# Designing a nanobody against a DUF370 protein

The target is a DUF370 domain-containing protein from Eubacteriales.

Target sequence: MIYMYIHIGGDITLPSDKIIGIFDIEKTSVNKDVNDYLMKLQKQGRIYYVSYDMPKSFIVTKDYVYISNVSVFTLKRRFADNEIRSEI

Starting nanobody, numbered sequentially rather than by an antibody scheme: QVQLQESGGGLVQAGGSLRLSCTTSGFIDSLFIVSWFRQAPGEEREFVGAIQTGNGYTDYADSVKGRFTISRDNAKNTFYLQMNSLKTEDTAVYYCAAIGLLDLLRSGEYPYWGQGTQVTVSS

The predicted pose of the binder on its target:
């Protein structure tokens, strides 16, 4: 199995198999359960802001949640491209 | 509630160095990002650089990259802006500002600001 990397903004690139989920900040920022989850992770030091531009998405992995200026649409397209190329 | 106070500004010749300090107090554990901004007379306030409190990751405006460095005193709730190779164009009032995670996600507007410290770079 060949693992591919996905650029998620700033200087950060993640292995595609470490990405658990990709979420839209504008669609989720009013949800109390999401906010409580993110605040819990912040207290644990597990939030990473990848670029100081306007945040659009957050990417969940086992170790960290990354806040990114890259749209969910773009991230999902990058992820889907890697899944297509992972066979050989 | 968080309060910020800048210090260390002054007059310096071009090519010189200054270190600014931002002393934080109050509910500082709630802070996610501490940033430096500057504003010259008649200009809009511009971003200089920032540090993430949880992981120490920094980033800088292109105009200061390689000359300015942000750091944090682990034993104190103080953040520093080390300014090297200063140019007359760096003359401005420098502000530190801070924001928590939820404010960042909701609006990105910094709720906590210091009063500013003047930096003047003479030729």
């Amino acid at each position: 199995m060949i693992y591919m990397y996905i650029h998620i903004g700033g200087d950060i690139t993640l292995p595609s198999d470490k990405i658990i989920g990709i979420f839209d900040i504008e669609k989720t920022s009013v949800n109390k359960d999401v906010n409580d989850y993110l605040m819990k992770l912040q207290k644990q030091g597990r939030i990473y802001y990848v670029s100081y531009d306007m945040p659009k998405s957050f990417i969940v992995t086992k170790d960290y949640v990354y806040i990114s200026n890259v749209s969910v649409f773009t991230l999902k397209r990058r992820f889907a491209d890697n899944e297509i190329r992972s066979e050989i | 509630q968080v309060q910020l106070q800048e210090s260390g500004g002054g007059l310096v010749q071009a090519g010189g160095s200054l270190r600014l300090s931002c002393t934080t107090s109050g509910f500082i554990d709630s802070l996610f990002i501490v940033s430096w901004f500057r504003q010259a007379p008649g200009e809009e306030r511009e971003f200089v650089g920032a540090i993430q409190t949880g992981n120490g990751y920094t980033d800088y405006a292109d105009s200061v990259k390689g000359r300015f460095t942000i750091s944090r005193d682990n034993a104190k709730n103080t953040f520093y802006l080390q300014m090297n190779s200063l140019k007359t164009e760096d003359t401005a009032v420098y502000y530190c500002a801070a924001i928590g995670l939820l404010d960042l996600l909701r609006s990105g507007e910094y709720p906590y600001w210091g009063q500013g410290t003047q930096v003047t770079v003479s030729s």

All structures and binding outcomes here are computed predictions, not measurements.

## CDR3 and its neighbouring loops

Problem: Round 1 makes the binder edit G108→M in CDR3, where glycine has no lasting target contact. Would predicted binding get better or worse?

Solution: Better, and this design becomes the incumbent, the base for further edits. Methionine rests against target loop residues D53 and M54, probably reaching surface that glycine cannot.

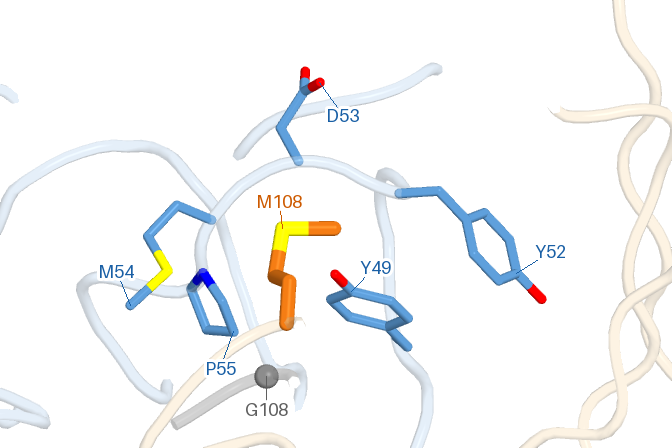
G108→M near target D53 and M54, with the old residue gray, the new one orange and the target's residues blue. Dashes in these pictures mark polar contacts in a single prediction; only those that persist from model to model count as bonds in the text.

Problem: Round 2 pairs I33→L in CDR1 with Y57→V in CDR2. The isoleucine touches target Y49 and Y52, the tyrosine target Y48. True or false: the pair costs some binding.

Solution: False; predicted binding improves, and both edits join the incumbent. Both positions keep their partners while some packing elsewhere disappears, so the contacts don't explain the gain, and neither edit earns individual credit.

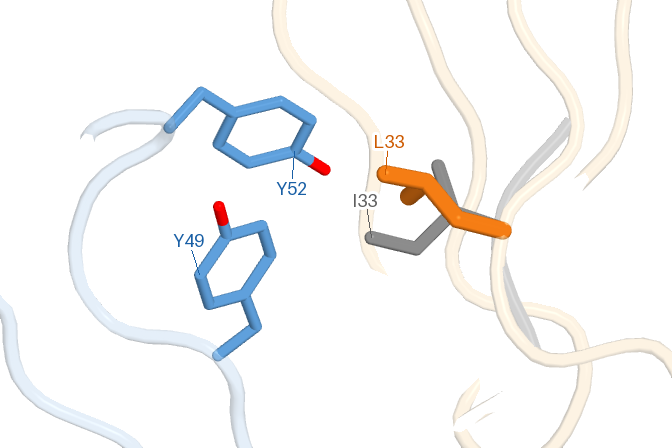
I33→L beside target Y49 and Y52.

Problem: Round 3 combines S30→H in CDR1 with L105→M in CDR3. The serine's backbone hydrogen-bonds to target Q42, and the leucine meets target I25 and I67. Could these edits tighten the hold?

Solution: No, the modelled hold stays similar, and the incumbent stands. Histidine keeps the backbone bond, which needs no particular side chain. Methionine, hydrophobic like leucine, keeps both partners and adds target L38.

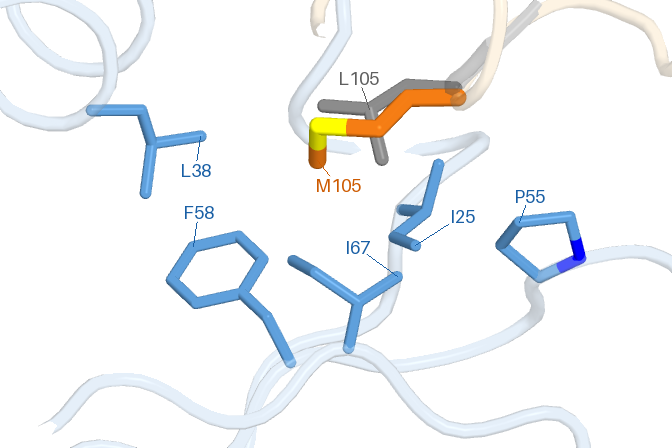
L105→M among target I25, L38 and I67.

Problem: Round 4 tries L104→V and L105→W in CDR3. The first leucine touches target Y49, the second target I25 and I67. Does this make a better binder?

Solution: No, a far worse one is predicted. Valine trades target Y49 for P55. Tryptophan adds target S29 and L38, plus a hydrogen bond to target N35. Its bulk or the valine's lost aromatic partner could be responsible.

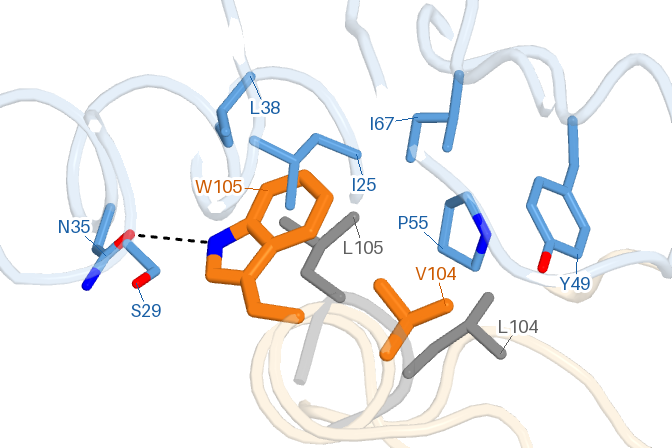
L104→V and L105→W near target I25, N35, Y49 and P55.

## Around the target's I47–Y49 strand and adjoining surfaces

Problem: Round 5 makes N55→W in CDR2, where asparagine hydrogen-bonds to the backbone of target I47. Does this weaken or strengthen binding?

Solution: It weakens predicted binding. Tryptophan keeps that bond and adds contact with target Y48 and Y64, while binder S30 loses its bond to target Q42. The contacts offer no clear explanation.

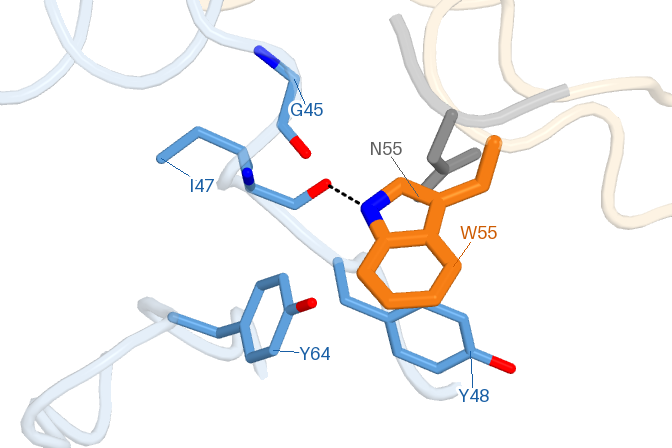
N55→W beside target I47, Y48 and Y64.

Problem: Round 6 pairs Q52→R in CDR2 with L101→M in CDR3. The glutamine lies against target Y49, hydrogen-bonding to its backbone and to target Y52. The leucine touches target L38, Q42 and I47. Would binding get better or worse?

Solution: Far worse, by prediction. No reliable binding arrangement emerges, so there are no new contacts to interpret, and neither edit can be singled out.

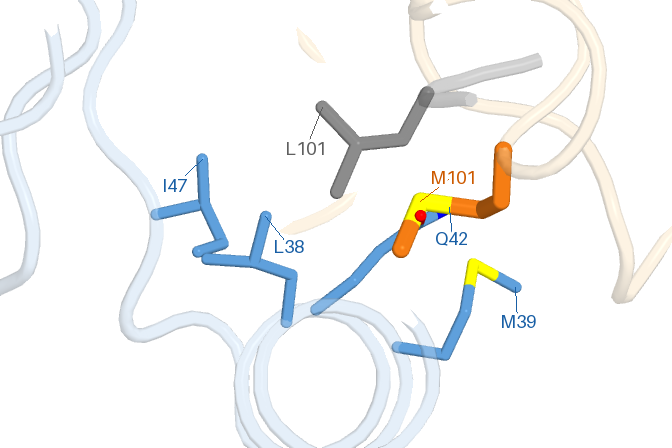
L101→M laid onto the earlier design's pose, near target L38, M39, Q42 and I47.

Problem: Round 7 applies M108→G to the CDR3 methionine touching target D53 and M54. True or false: this costs some binding.

Solution: True, predicted binding drops, so methionine stays. Glycine again finds no stable partner, supporting the idea that a side chain reaching this loop helps.

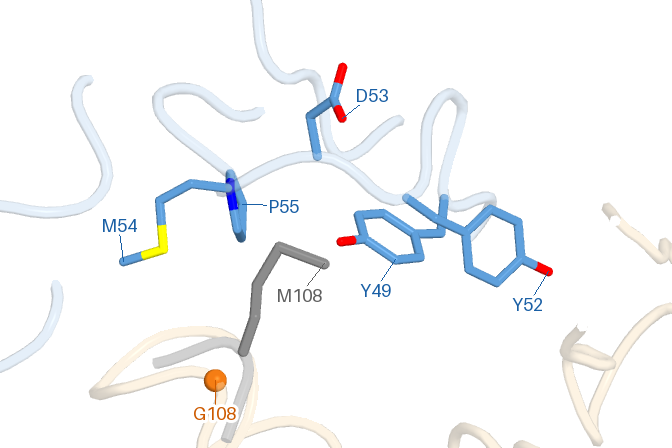
M108→G near target D53 and M54.

Problem: Round 8 makes L101→S in CDR3, where leucine meets target I47 and the target helix at L38 and Q42. Could serine give a tighter hold?

Solution: No, the modelled hold is far looser. Serine only grazes target N35, the binder shifts, and binder L102 leaves target N35 and M39. Leucine's hydrophobic bulk probably anchors CDR3 against the helix.

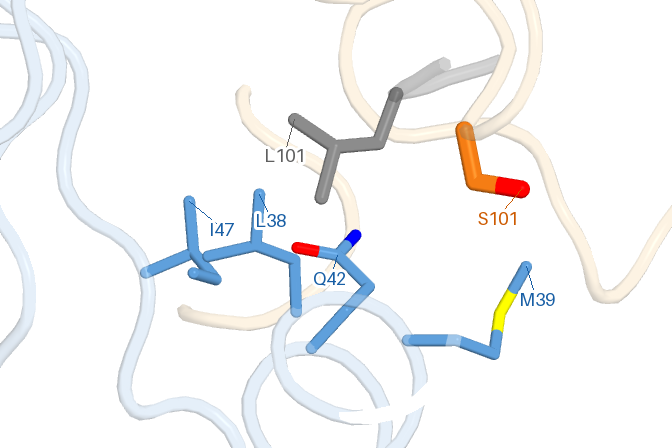
L101→S near target L38, M39, Q42 and I47.

Problem: Round 9 tries Q52→E in CDR2, replacing the glutamine that hydrogen-bonds to target Y52 and the backbone of target Y49. Does this make a better binder?

Solution: No, the prediction is far worse. Glutamate keeps the backbone bond but loses its packing against target Y49 and the bond to target Y52. Binder L33 and A50 also lose target Y52. Glutamate brings a negative charge and lacks glutamine's side-chain hydrogen-bond donor, which probably suits this site poorly.

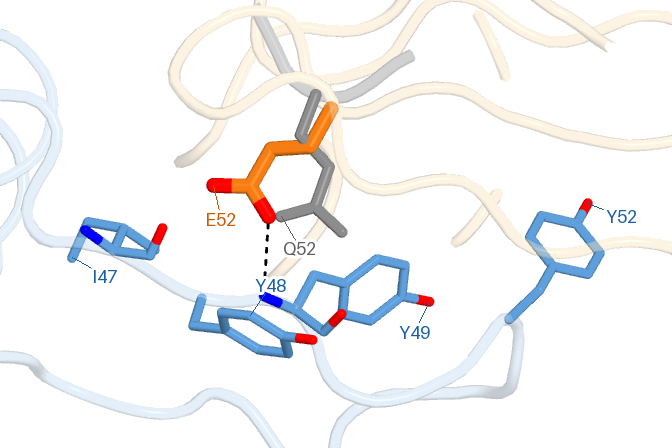
Q52→E beside target I47, Y49 and Y52.

## CDR2 and the target's tyrosines

Problem: Round 10 makes D59→Y in CDR2, where aspartate touches target Y52. Does this weaken or strengthen binding?

Solution: It strengthens predicted binding, and the edit enters the incumbent. Tyrosine lies against target Y49, S51 and Y52 and hydrogen-bonds to the backbone of target Y49. Binder Q52 swaps its bond to target Y52 for one to the backbone of target I47. An aromatic ring likely complements this tyrosine-rich patch better than a small acid.

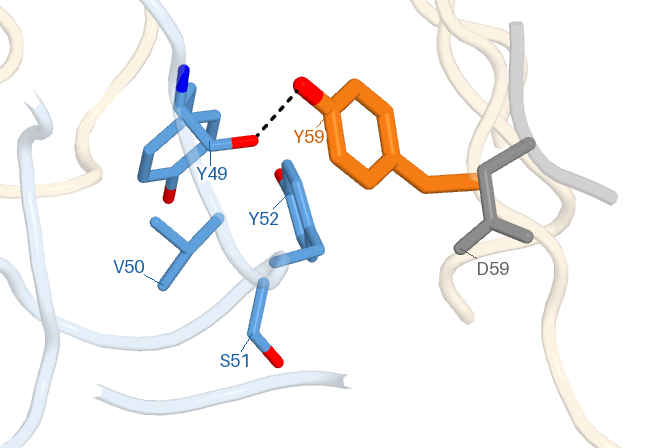
D59→Y against target Y49, S51 and Y52.

Problem: Round 11 tries N55→D in CDR2. In this incumbent, the asparagine only brushes target I47 and Y48. Would binding get better or worse?

Solution: Far worse, as computed. Aspartate still brushes target I47, so the contacts explain little. Negative charge near backbone carbonyl oxygens is one possible cause.

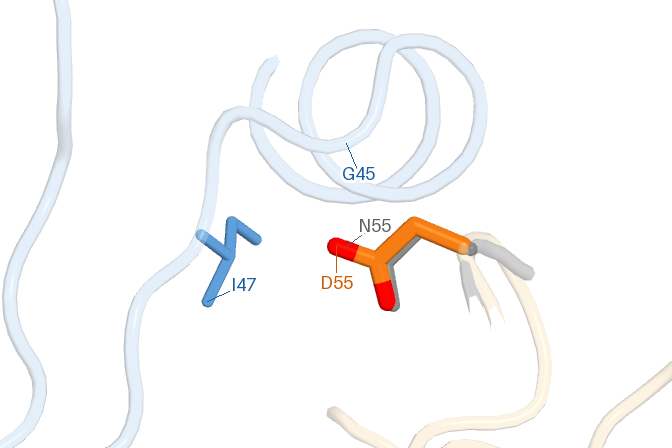
N55→D near target G45 and I47, with the old binder laid onto the new pose.

Problem: Round 12 makes Y59→W in CDR2. The tyrosine touches target Y49, S51 and Y52 and bonds to the backbone of target Y49. True or false: the edit costs binding.

Solution: False; predicted binding is about the same, and the incumbent keeps tyrosine. Tryptophan preserves the packing without the hydrogen bond, suggesting that the aromatic surface matters most.

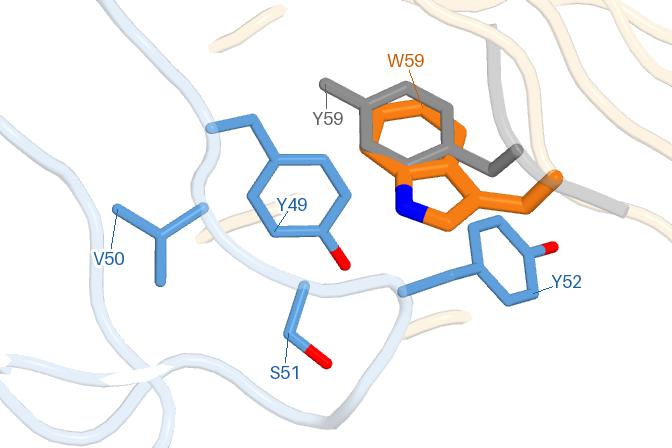
Y59→W against target Y49, S51 and Y52.

## Between the target's helix and strand

Problem: Round 13 tries L31→T in CDR1, where the leucine's backbone hydrogen-bonds to target Q42. Could this tighten the hold?

Solution: No, a far looser hold is expected. Threonine touches target Q42 without that bond. Binder L33 and Y110 stop packing against target Y52, and binder L105 leaves target P55. Threonine's branch near the backbone may reshape the loop.

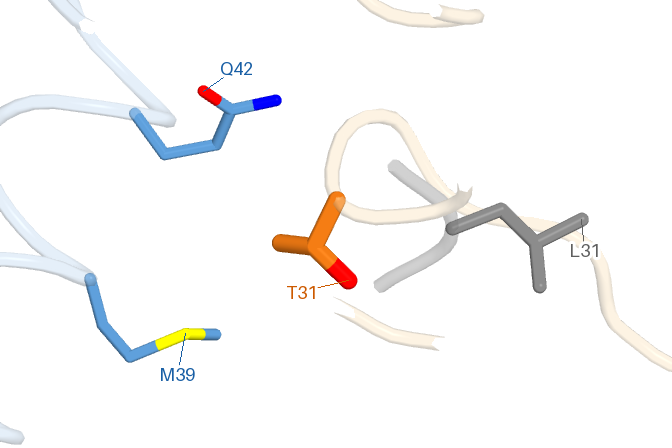
L31→T near target M39 and Q42.

Problem: Round 14 makes L101→T in CDR3, where leucine now contacts target L38, M39 and Q42. Does this make a better binder?

Solution: No, the model gives a far worse one. Threonine replaces that packing with hydrogen bonds to target Q42. As with serine, a small polar residue seems unable to stand in for a hydrophobic anchor.

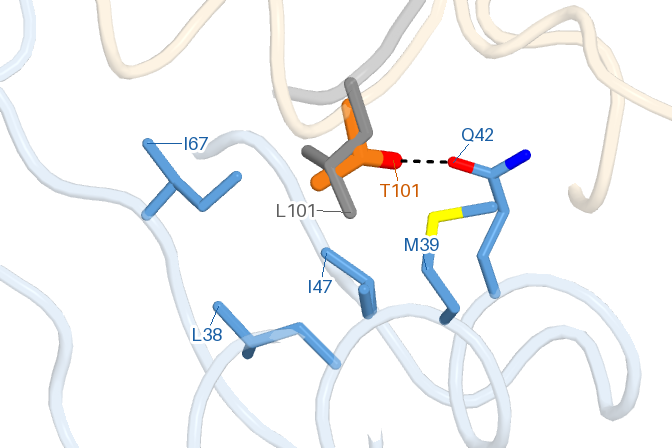
L101→T among target L38, M39 and Q42.

Problem: Round 15 tries V57→R in CDR2, where valine rests on target Y48. Does this weaken or strengthen binding?

Solution: Neither; predicted binding is steady, and valine stays. Arginine keeps the packing and hydrogen-bonds to target Y48 and the backbone of target Y49 and V50. The cost of immobilizing a flexible, hydrated side chain may offset those bonds.

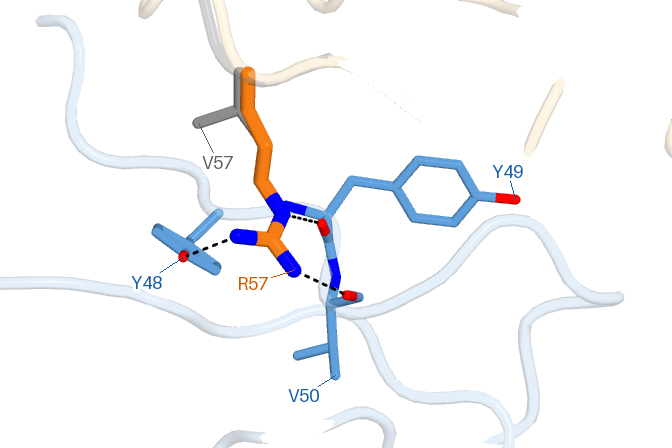
V57→R beside target Y48, Y49 and V50.

Problem: Round 16 combines F32→I in CDR1 with L102→Y in CDR3. The phenylalanine touches target Q42, I47 and Y49, the leucine target N35 and M39. Would binding get better or worse?

Solution: Predicted binding is far worse. Isoleucine keeps only target Q42, tyrosine keeps only target N35, and packing around target Y52 thins. Lost hydrophobic contact is a plausible cause, though either edit could be responsible.

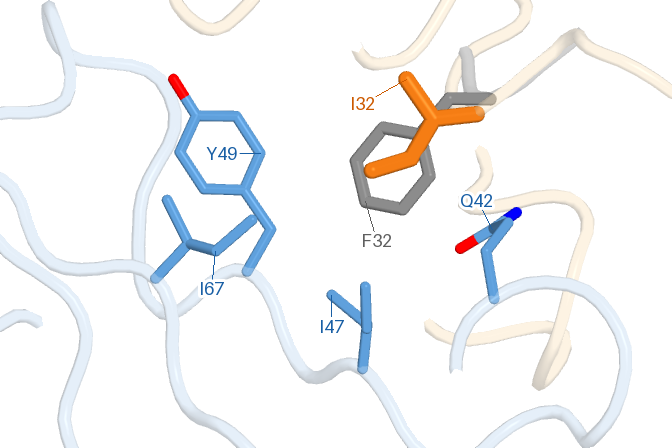
F32→I near target Q42, I47, Y49 and I67.

## The whole interface

The best design comes from round 10 and carries G108→M, I33→L, Y57→V and D59→Y. It is predicted to bind far better than the start, with a confidently modelled interface.

Final sequence: QVQLQESGGGLVQAGGSLRLSCTTSGFIDSLFLVSWFRQAPGEEREFVGAIQTGNGVTYYADSVKGRFTISRDNAKNTFYLQMNSLKTEDTAVYYCAAIGLLDLLRSMEYPYWGQGTQVTVSS

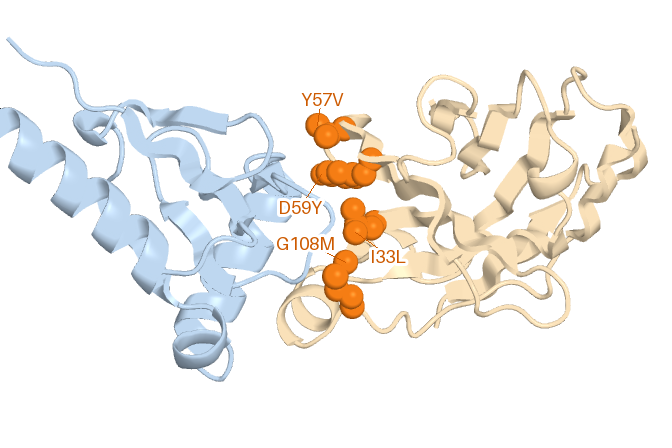
The final complex, with the target pale blue, the binder pale orange and side chains that differ from the start as orange spheres.

The predictions favor hydrophobic and aromatic packing. Against the target helix, binder position 101 prefers leucine to small polar residues. Around target Y49–M54, the binder benefits from an aromatic at 59, methionine at 108 and neutral glutamine at 52. Binder L31 and N55 are worth keeping, while position 57 accepts valine or arginine.

Paired edits more tentatively support keeping binder F32, L33, L102 and L104, with leucine or methionine at 105. The predictions discourage acids at binder positions 52 and 55, tryptophan at 55, and trading the hydrophobic packing at 101 for hydrogen bonds.